Designing a minibinder against a Leptospiraceae response regulator

The target is a response regulator from Leptospiraceae: MKKVLIVDDNDRYANNLKSYFDQKKISSDRAYDAKQGLEYFSKNNDYDMIVSDVTMETQTSGLWMMRKIYKSGYKGLMVIASTGFDVWGVMPFSSYFLTWFCGLHWMIPKVPLKQGMVEWVPTILSKGKSNPF

The starting minibinder is: MKEEYEELLEFAIREFRILRRQARELRRENDNESVREKFSELSRKFEKAVRRFDDADDDEDAEKILFKIFFLLQELRFFVSERIRERRRRRSQ

Predicted complex (target, then binder):
């Protein structure tokens, strides 16, 4: 894995993600909202992973951005960063829906991420794996 | 309408029924009016979304309704999970 797009309007989460990828010698670009995320994607078609927040310009703009990217034929890893009450509780329906909607492979819980800890929660597309590497 | 949309809806309804049952069991221990009202509000919104799915005219409308159903289920799950965690804390004290 060589290049990641980070889409998040919150500096703390984005900087913690960047630091994590820097330690793995993985290059990253940062977009501040869904519009900028689509602009980066359209200009740089070499991202191995896209990590997006759900809520940016609107309550759900991250998910709709990812659906557009997914429907365009993107083959890389789709990841959301979520503050859901229990990311471990991405139950069969939610995992199934998000894989259908945007090809989601992984979720990153934002509570540990706020403290600099990146935890990888698989969807059904990454079942049996502990991390994307 | 695509068959996969109806499969997603049926799955969502099964998840909703599980959450509704769990909420009813938890309510017997703590019959708080504001909590009861919140669950009823979310359940009504979910059921309304299911009915609107049945009336959807095209795939775009069906997808938007399924998206709304997904978020209503996430909110219901959060609500039920929060009460389960509170119950566990009380039992361990």
């Amino acid at each position: 894995m060589k290049k990641v797009l980070i889409v998040d309007d919150n500096d703390r989460y984005a900087n913690n993600l960047k630091s994590y990828f820097d330690q793995k010698k993985i290059s990253s670009d940062r977009a501040y909202d869904a519009k900028q995320g689509l602009e980066y994607f359209s200009k740089n078609n070499d991202y191995d992973m896209i990590v997006s927040d759900v809520t940016m310009e609107t309550q759900t703009s991250g998910l709709w951005m990812m659906r557009k990217i997914y429907k365009s034929g993107y083959k890389g890893l789709m990841v959301i960063a979520s503050t859901g009450f229990d990311v471990w509780g991405v139950m069969p329906f939610s995992s199934y829906f998000l894989t259908w909607f945007c090809g989601l492979h992984w979720m990153i819980p934002k509570v540990p991420l706020k403290q600099g800890m990146v935890e990888w929660v698989p969807t059904i597309l990454s079942k049996g794996k502990s991390n994307p590497f | 309408m695509k068959e996969e949309y109806e499969e997603l809806l049926e799955f969502a309804i099964r998840e909703f029924r599980i959450l509704r049952r769990q909420a009813r069991e938890l309510r017997r221990e703590n019959d708080n009016e504001s909590v009861r009202e919140k669950f009823s509000e979310l359940s009504r919104k979910f059921e309304k979304a299911v009915r609107r799915f049945d009336d959807a005219d095209d795939d775009e409308d069906a997808e938007k309704i399924l998206f709304k159903i997904f978020f209503l289920l996430q909110e219901l799950r959060f609500f039920v999970s929060e009460r389960i965690r509170e119950r566990r804390r009380r039992r361990s004290q």

Every structure and outcome here comes from computation, so "better" and "worse" describe predictions, not measured binding.

Which binds more strongly, the starting design or a variant with tyrosine in place of Ala12 and leucine in place of Phe70?

Prediction: The starting design, by far. Binder Ala12 sits against target Phe93, while binder Phe70 lies across target Phe93, Ser94, Phe97 and Leu98. The variant cannot be placed reliably on the target. Tyrosine may crowd a tight spot while leucine underfills a broad one.

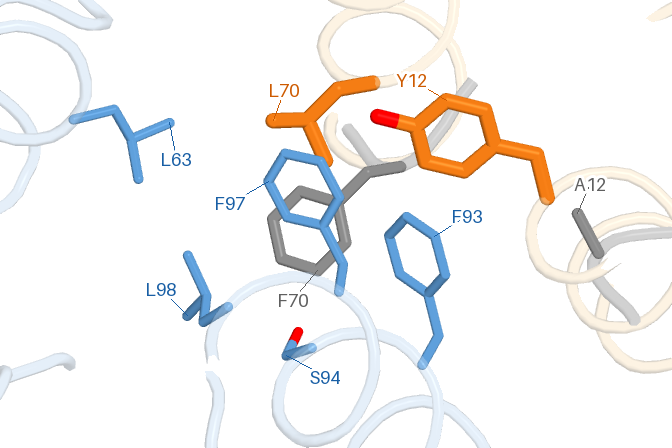
Tyrosine in place of Ala12 and leucine in place of Phe70 near target Phe93 and Phe97, with old side chains gray, new ones orange and target residues blue. Dashes in these pictures mark polar contacts in a single prediction; some don't hold up in repeat predictions, and the text doesn't count them.

Should a binder with phenylalanine in place of Leu8 and valine in place of Ala12 be a priority to make?

Prediction: No, binding falls sharply, and no convincing complex emerges. Leu8, on the binder's first helix, nestles against target Tyr96, Phe97 and Trp100. Both substitutions add bulk facing aromatic rings, which may hold the helix away.

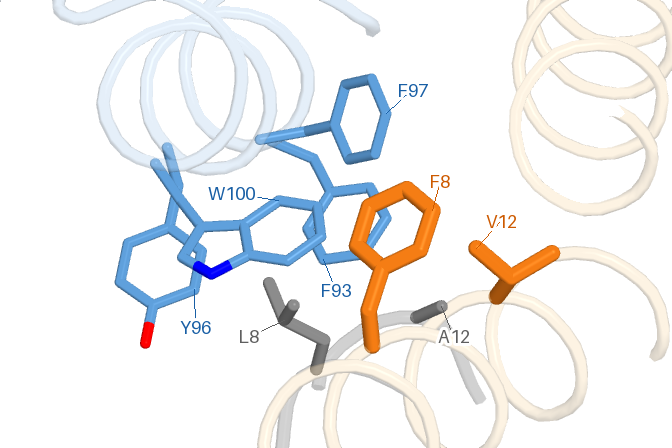
Phenylalanine in place of Leu8 and valine in place of Ala12, with target Phe93, Tyr96, Phe97 and Trp100.

Would glutamate in place of the binder's Leu8 and tyrosine in place of Leu73 destabilise the complex?

Prediction: Yes, severely, leaving the binder's position uncertain. Both leucines meet the target's aromatic surface, Leu73 at target Phe93. Burying a charged glutamate there is probably costly, and tyrosine may be too large.

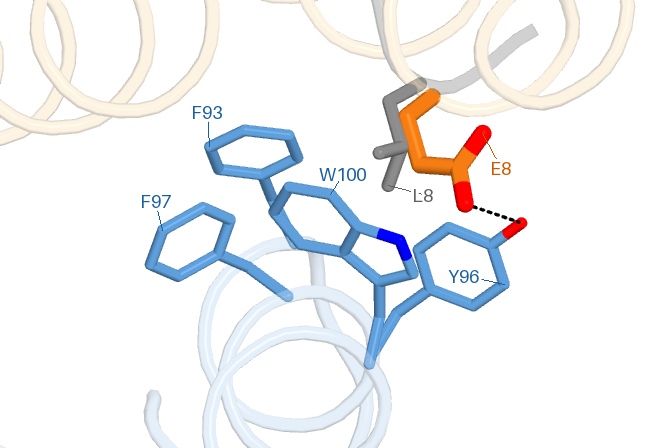
Glutamate in place of Leu8, with target Phe93, Tyr96, Phe97 and Trp100.

Would you keep or drop a binder with leucine in place of Glu4, asparagine in place of Gln74 and serine in place of Arg77?

Prediction: Drop it; binding suffers. Binder Glu4 hydrogen bonds to target Trp100, which leucine only grazes. Binder Gln74 hydrogen bonds to target Ser94, whereas the shorter asparagine rests against target Phe85. Position 77 still touches target Met91. Depriving Ser94 of its partner may contribute to the loss.

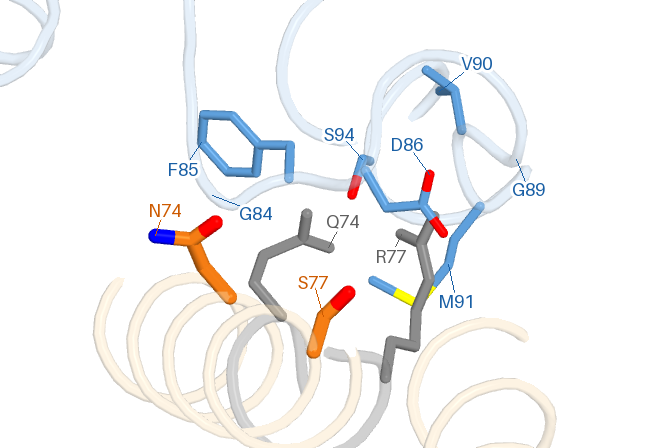
Asparagine in place of Gln74 and serine in place of Arg77, with target Phe85, Met91 and Ser94.

Does giving the binder aspartate in place of Glu4 and phenylalanine in place of Leu8 do anything to binding?

Prediction: Yes, it weakens it greatly, with no dependable bound arrangement. Both original residues touch target Trp100. Phenylalanine at position 8 now features in two large losses, suggesting that an extra ring fits poorly among the target's own.

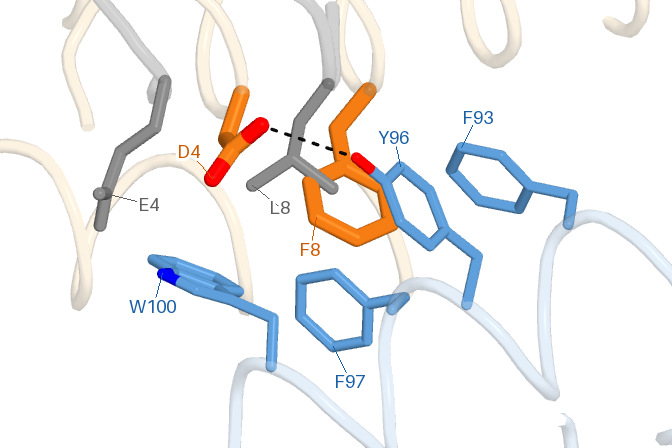
Aspartate in place of Glu4 and phenylalanine in place of Leu8, with target Tyr96, Phe97 and Trp100.

Does the binder attach better with arginine in place of Glu7, proline in place of Ala12 and isoleucine in place of Arg85?

Prediction: No, far less well, and its placement is unresolved. Binder Glu7 and Arg85 only brush target Tyr96 and Phe85, respectively. Proline is the likeliest culprit, since it lacks a backbone hydrogen bond donor and could distort the helix beside target Phe93.

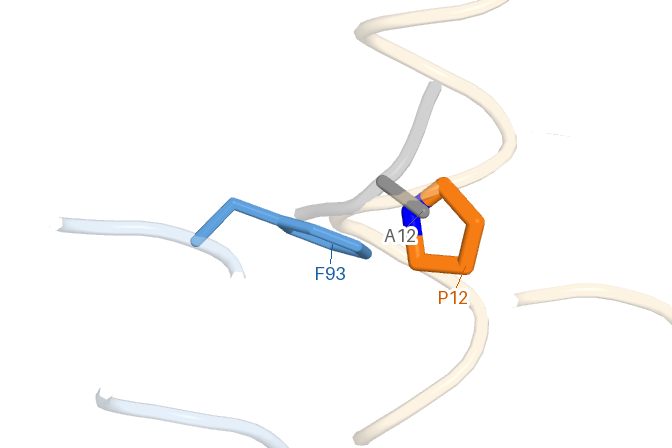
Proline in place of Ala12, with target Phe93.

How does a binder with alanine in place of Tyr5 and aspartate in place of Glu15 rank against the running best?

Prediction: They look equivalent, so the starting design stays. Binder positions 4 and 5 lose their hold on target Trp100. Where Glu15 made only glancing contact, Asp15 meets target Met91 and hydrogen bonds to the backbone of target Phe93. Binder Leu8, Leu19 and Leu66 also gain contacts, so gains and losses may cancel.

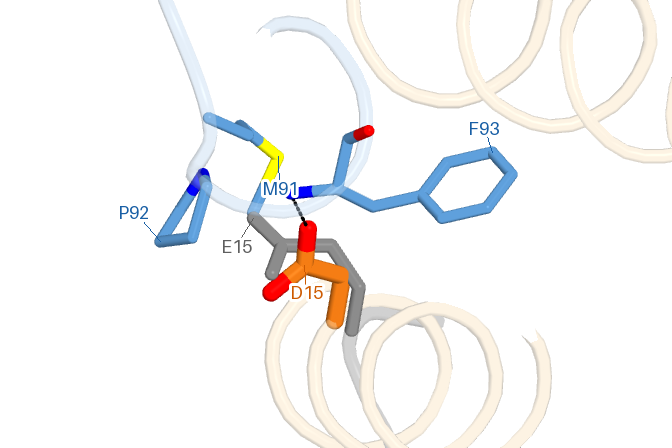
Aspartate in place of Glu15, with target Met91, Pro92 and Phe93.

Should you prioritise a binder with tryptophan in place of Phe11, lysine in place of Glu15 and methionine in place of Phe78?

Prediction: No, binding drops steeply, with no trustworthy structure to inspect. Binder Phe11 covers target Pro92, Phe93 and Tyr96, while the other two positions hardly engage. Tryptophan may be too big, though this step cannot isolate its effect.

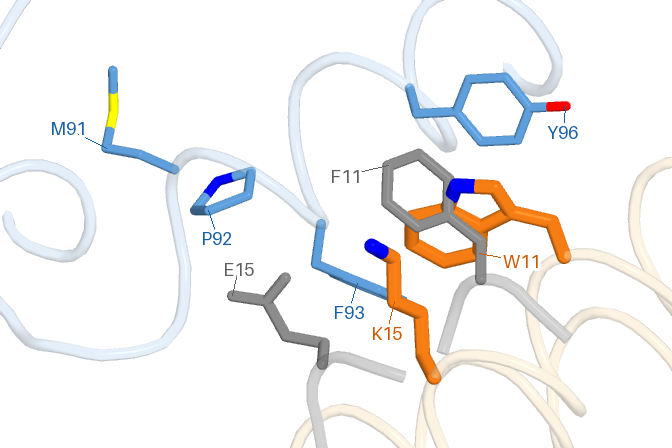
Tryptophan in place of Phe11 and lysine in place of Glu15, with target Met91, Pro92, Phe93 and Tyr96.

Would you expect tyrosine in place of the binder's Glu4 and isoleucine in place of Glu63 to destabilise the complex?

Prediction: Yes, greatly; the variant has no clear docking position. Binder Glu63 forms a salt bridge with target Arg67 and, like Glu4, touches target Trp100. Isoleucine cannot pair with arginine's positive charge, which plausibly explains some of the damage.

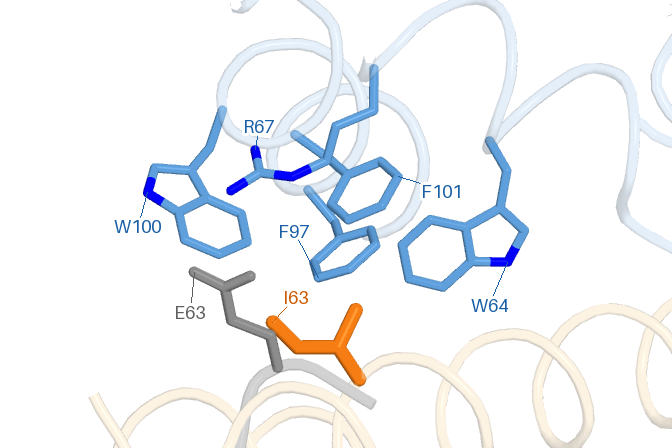
Isoleucine in place of Glu63, with target Trp64, Arg67 and Trp100.

Is a binder with tryptophan in place of Glu7 and leucine in place of Glu15 one to keep or drop?

Prediction: Drop it; binding weakens. Tryptophan settles against target Tyr96, and leucine against target Met91 and Phe93, all residues the glutamates only skim. These added contacts do not explain the loss.

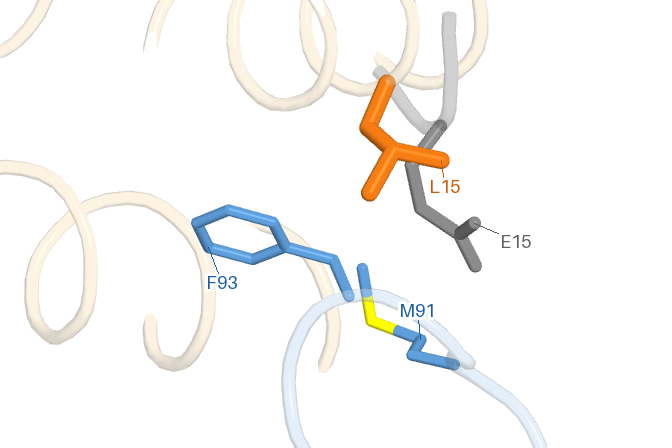
Leucine in place of Glu15, with target Met91 and Phe93.

Do valine in place of the binder's Leu73 and arginine in place of Phe78 affect binding at all?

Prediction: Not really, and neither is carried forward. Valine preserves the nonpolar contact with target Phe93, apparently well enough. Arginine gives up only a faint touch on target Phe85, while binder Leu66 picks up target Trp100.

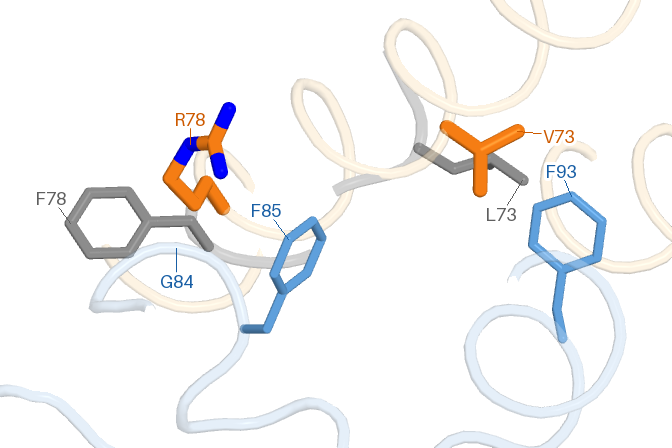
Valine in place of Leu73 and arginine in place of Phe78, with target Gly84, Phe85 and Phe93.

With leucine in place of Phe11 and isoleucine in place of Glu15, does the binder hold on better than before?

Prediction: No, less well. Binder Leu11 keeps target Phe93 and Tyr96 but loses Pro92, and binder Ile15 leans on target Phe93. Leucine may match these rings less well than phenylalanine, or position 15 may prefer an acidic residue.

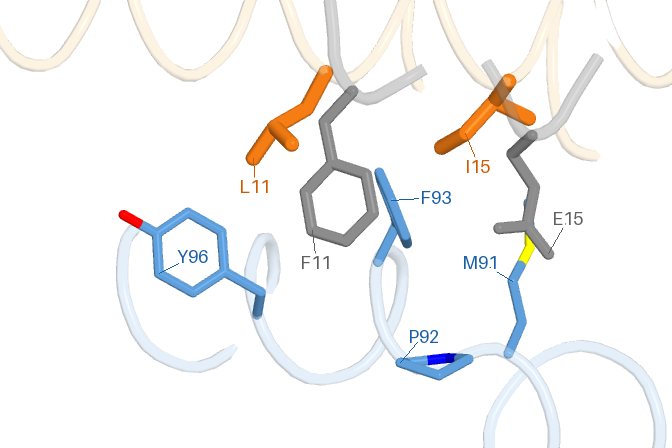
Leucine in place of Phe11 and isoleucine in place of Glu15, with target Pro92, Phe93 and Tyr96.

Which binds more strongly, the running best or a variant with methionine in place of Glu7 and lysine in place of Leu73?

Prediction: The running best, by a wide margin; the variant yields no reliable complex. Binder Glu7 is peripheral, but Leu73 rests on target Phe93. Since the variant with valine there holds its ground, lysine's charge or length is a reasonable suspect.

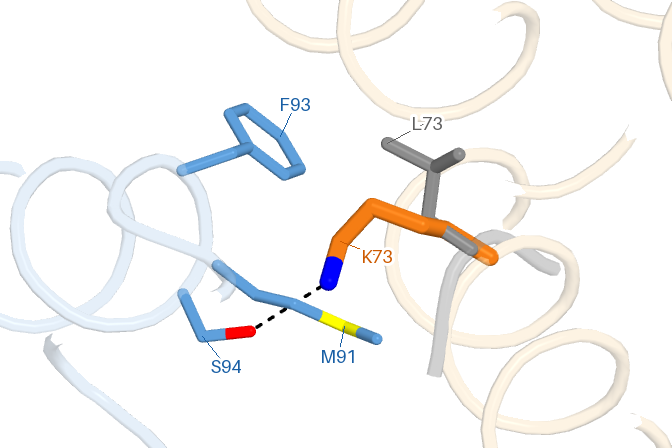
Lysine in place of Leu73, with target Met91, Phe93 and Ser94.

Does a binder with tyrosine in place of both Phe11 and Phe70, plus lysine in place of Arg85, deserve priority?

Prediction: No, binding falls. Binder Tyr70 retains phenylalanine's contacts, Tyr11 loses target Pro92, and Lys85 gives up a marginal contact with target Phe85. Position 11 may accommodate a hydroxyl poorly, but the contacts offer no clear cause.

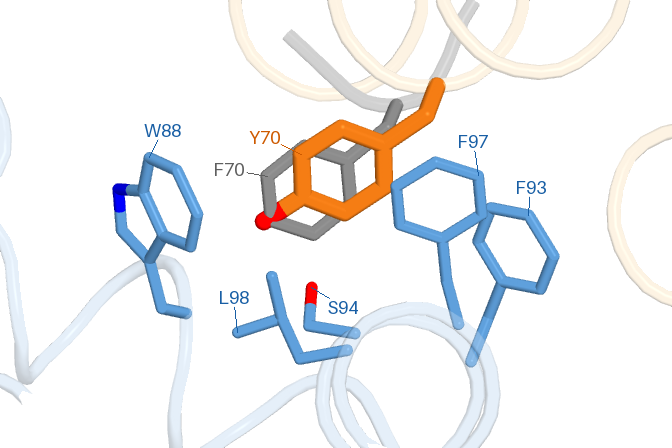
Tyrosine in place of Phe70, with target Phe93, Ser94, Phe97 and Leu98.

Would valine in place of the binder's Leu8 and methionine in place of Phe67 destabilise the complex?

Prediction: No, it is likely much more stable, and this variant becomes the running best. Binder Val8 keeps target Tyr96, Phe97 and Trp100 and adds Phe93. Binder Met67 meets the same target residues as phenylalanine: Thr60, Leu63, Trp64, Phe97 and Phe101. Binder Lys64 gains target Trp64, while binder Glu63 leaves target Trp100. Compact valine and flexible methionine may let the helices settle more comfortably, though neither earns the credit alone.

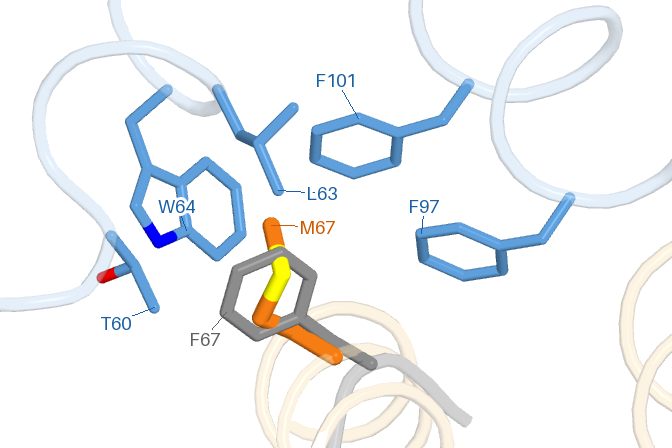
Methionine in place of Phe67, with target Thr60, Leu63, Trp64, Phe97 and Phe101.

Building on that binder, would you keep or drop arginine in place of Glu7, tyrosine in place of Phe70 and methionine in place of Gln74?

Prediction: Keep them; binding improves, and all three join the running best. Binder Tyr70 preserves the ring's contacts and takes over the hydrogen bond to target Ser94 from Gln74. Binder Met74 lies against target Val90 and Phe93, while position 7 still only grazes target Tyr96. Binder Leu66, Arg77 and Phe78 gain contacts as Val8 and Phe11 shed some. Tyr70 also appears in an earlier losing step, without this bond, so its value may depend on its neighbours.

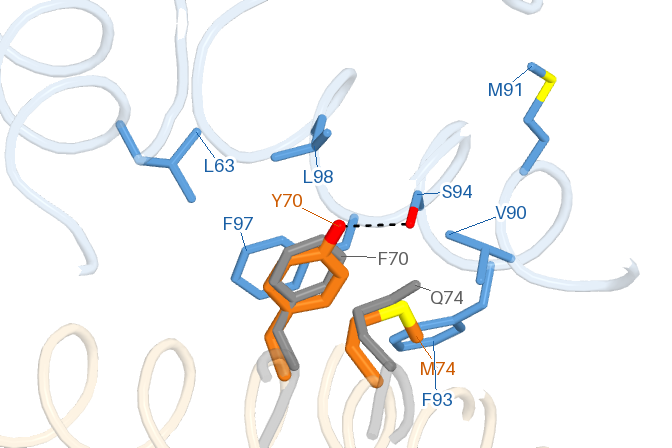
Tyrosine in place of Phe70 and methionine in place of Gln74, with target Val90, Phe93, Ser94 and Phe97.

The best design overall carries Arg7, Val8, Met67, Tyr70 and Met74, and is predicted to bind far better than the start: MKEEYERVLEFAIREFRILRRQARELRRENDNESVREKFSELSRKFEKAVRRFDDADDDEDAEKILMKIYFLLMELRFFVSERIRERRRRRSQ

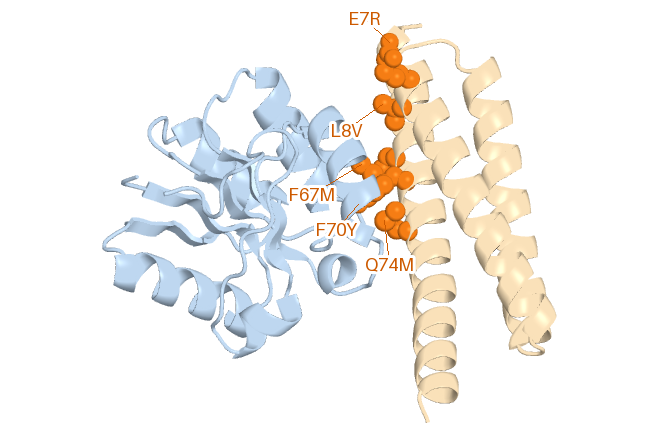
The whole final complex, with the target pale blue, the binder pale orange and side chains that differ from the start as orange spheres.

The predictions favour a binder whose first and third helices cover the target's aromatic patch of Phe93, Tyr96, Phe97, Trp100 and Phe101 without crowding it. On the first helix, that means a compact nonpolar residue at 8, phenylalanine at 11 and alanine at 12. On the third, it means flexible methionines at 67 and 74, an aliphatic residue at 73, and a ring at 70, in the best design a tyrosine that hydrogen bonds to target Ser94. Binder Glu63 complements target Arg67 and Lys71, and binder Phe71, never varied, covers the area around target Thr60 and Leu63.

The predictions disfavour rings or charges at binder positions 8 and 73, bulk or proline at 12, and replacing Phe11 or Glu63. Extra hydrophobic contact at the rim, at 7 and 15, brings no evident benefit. Because every step combines substitutions, these preferences remain inferences about the individual positions.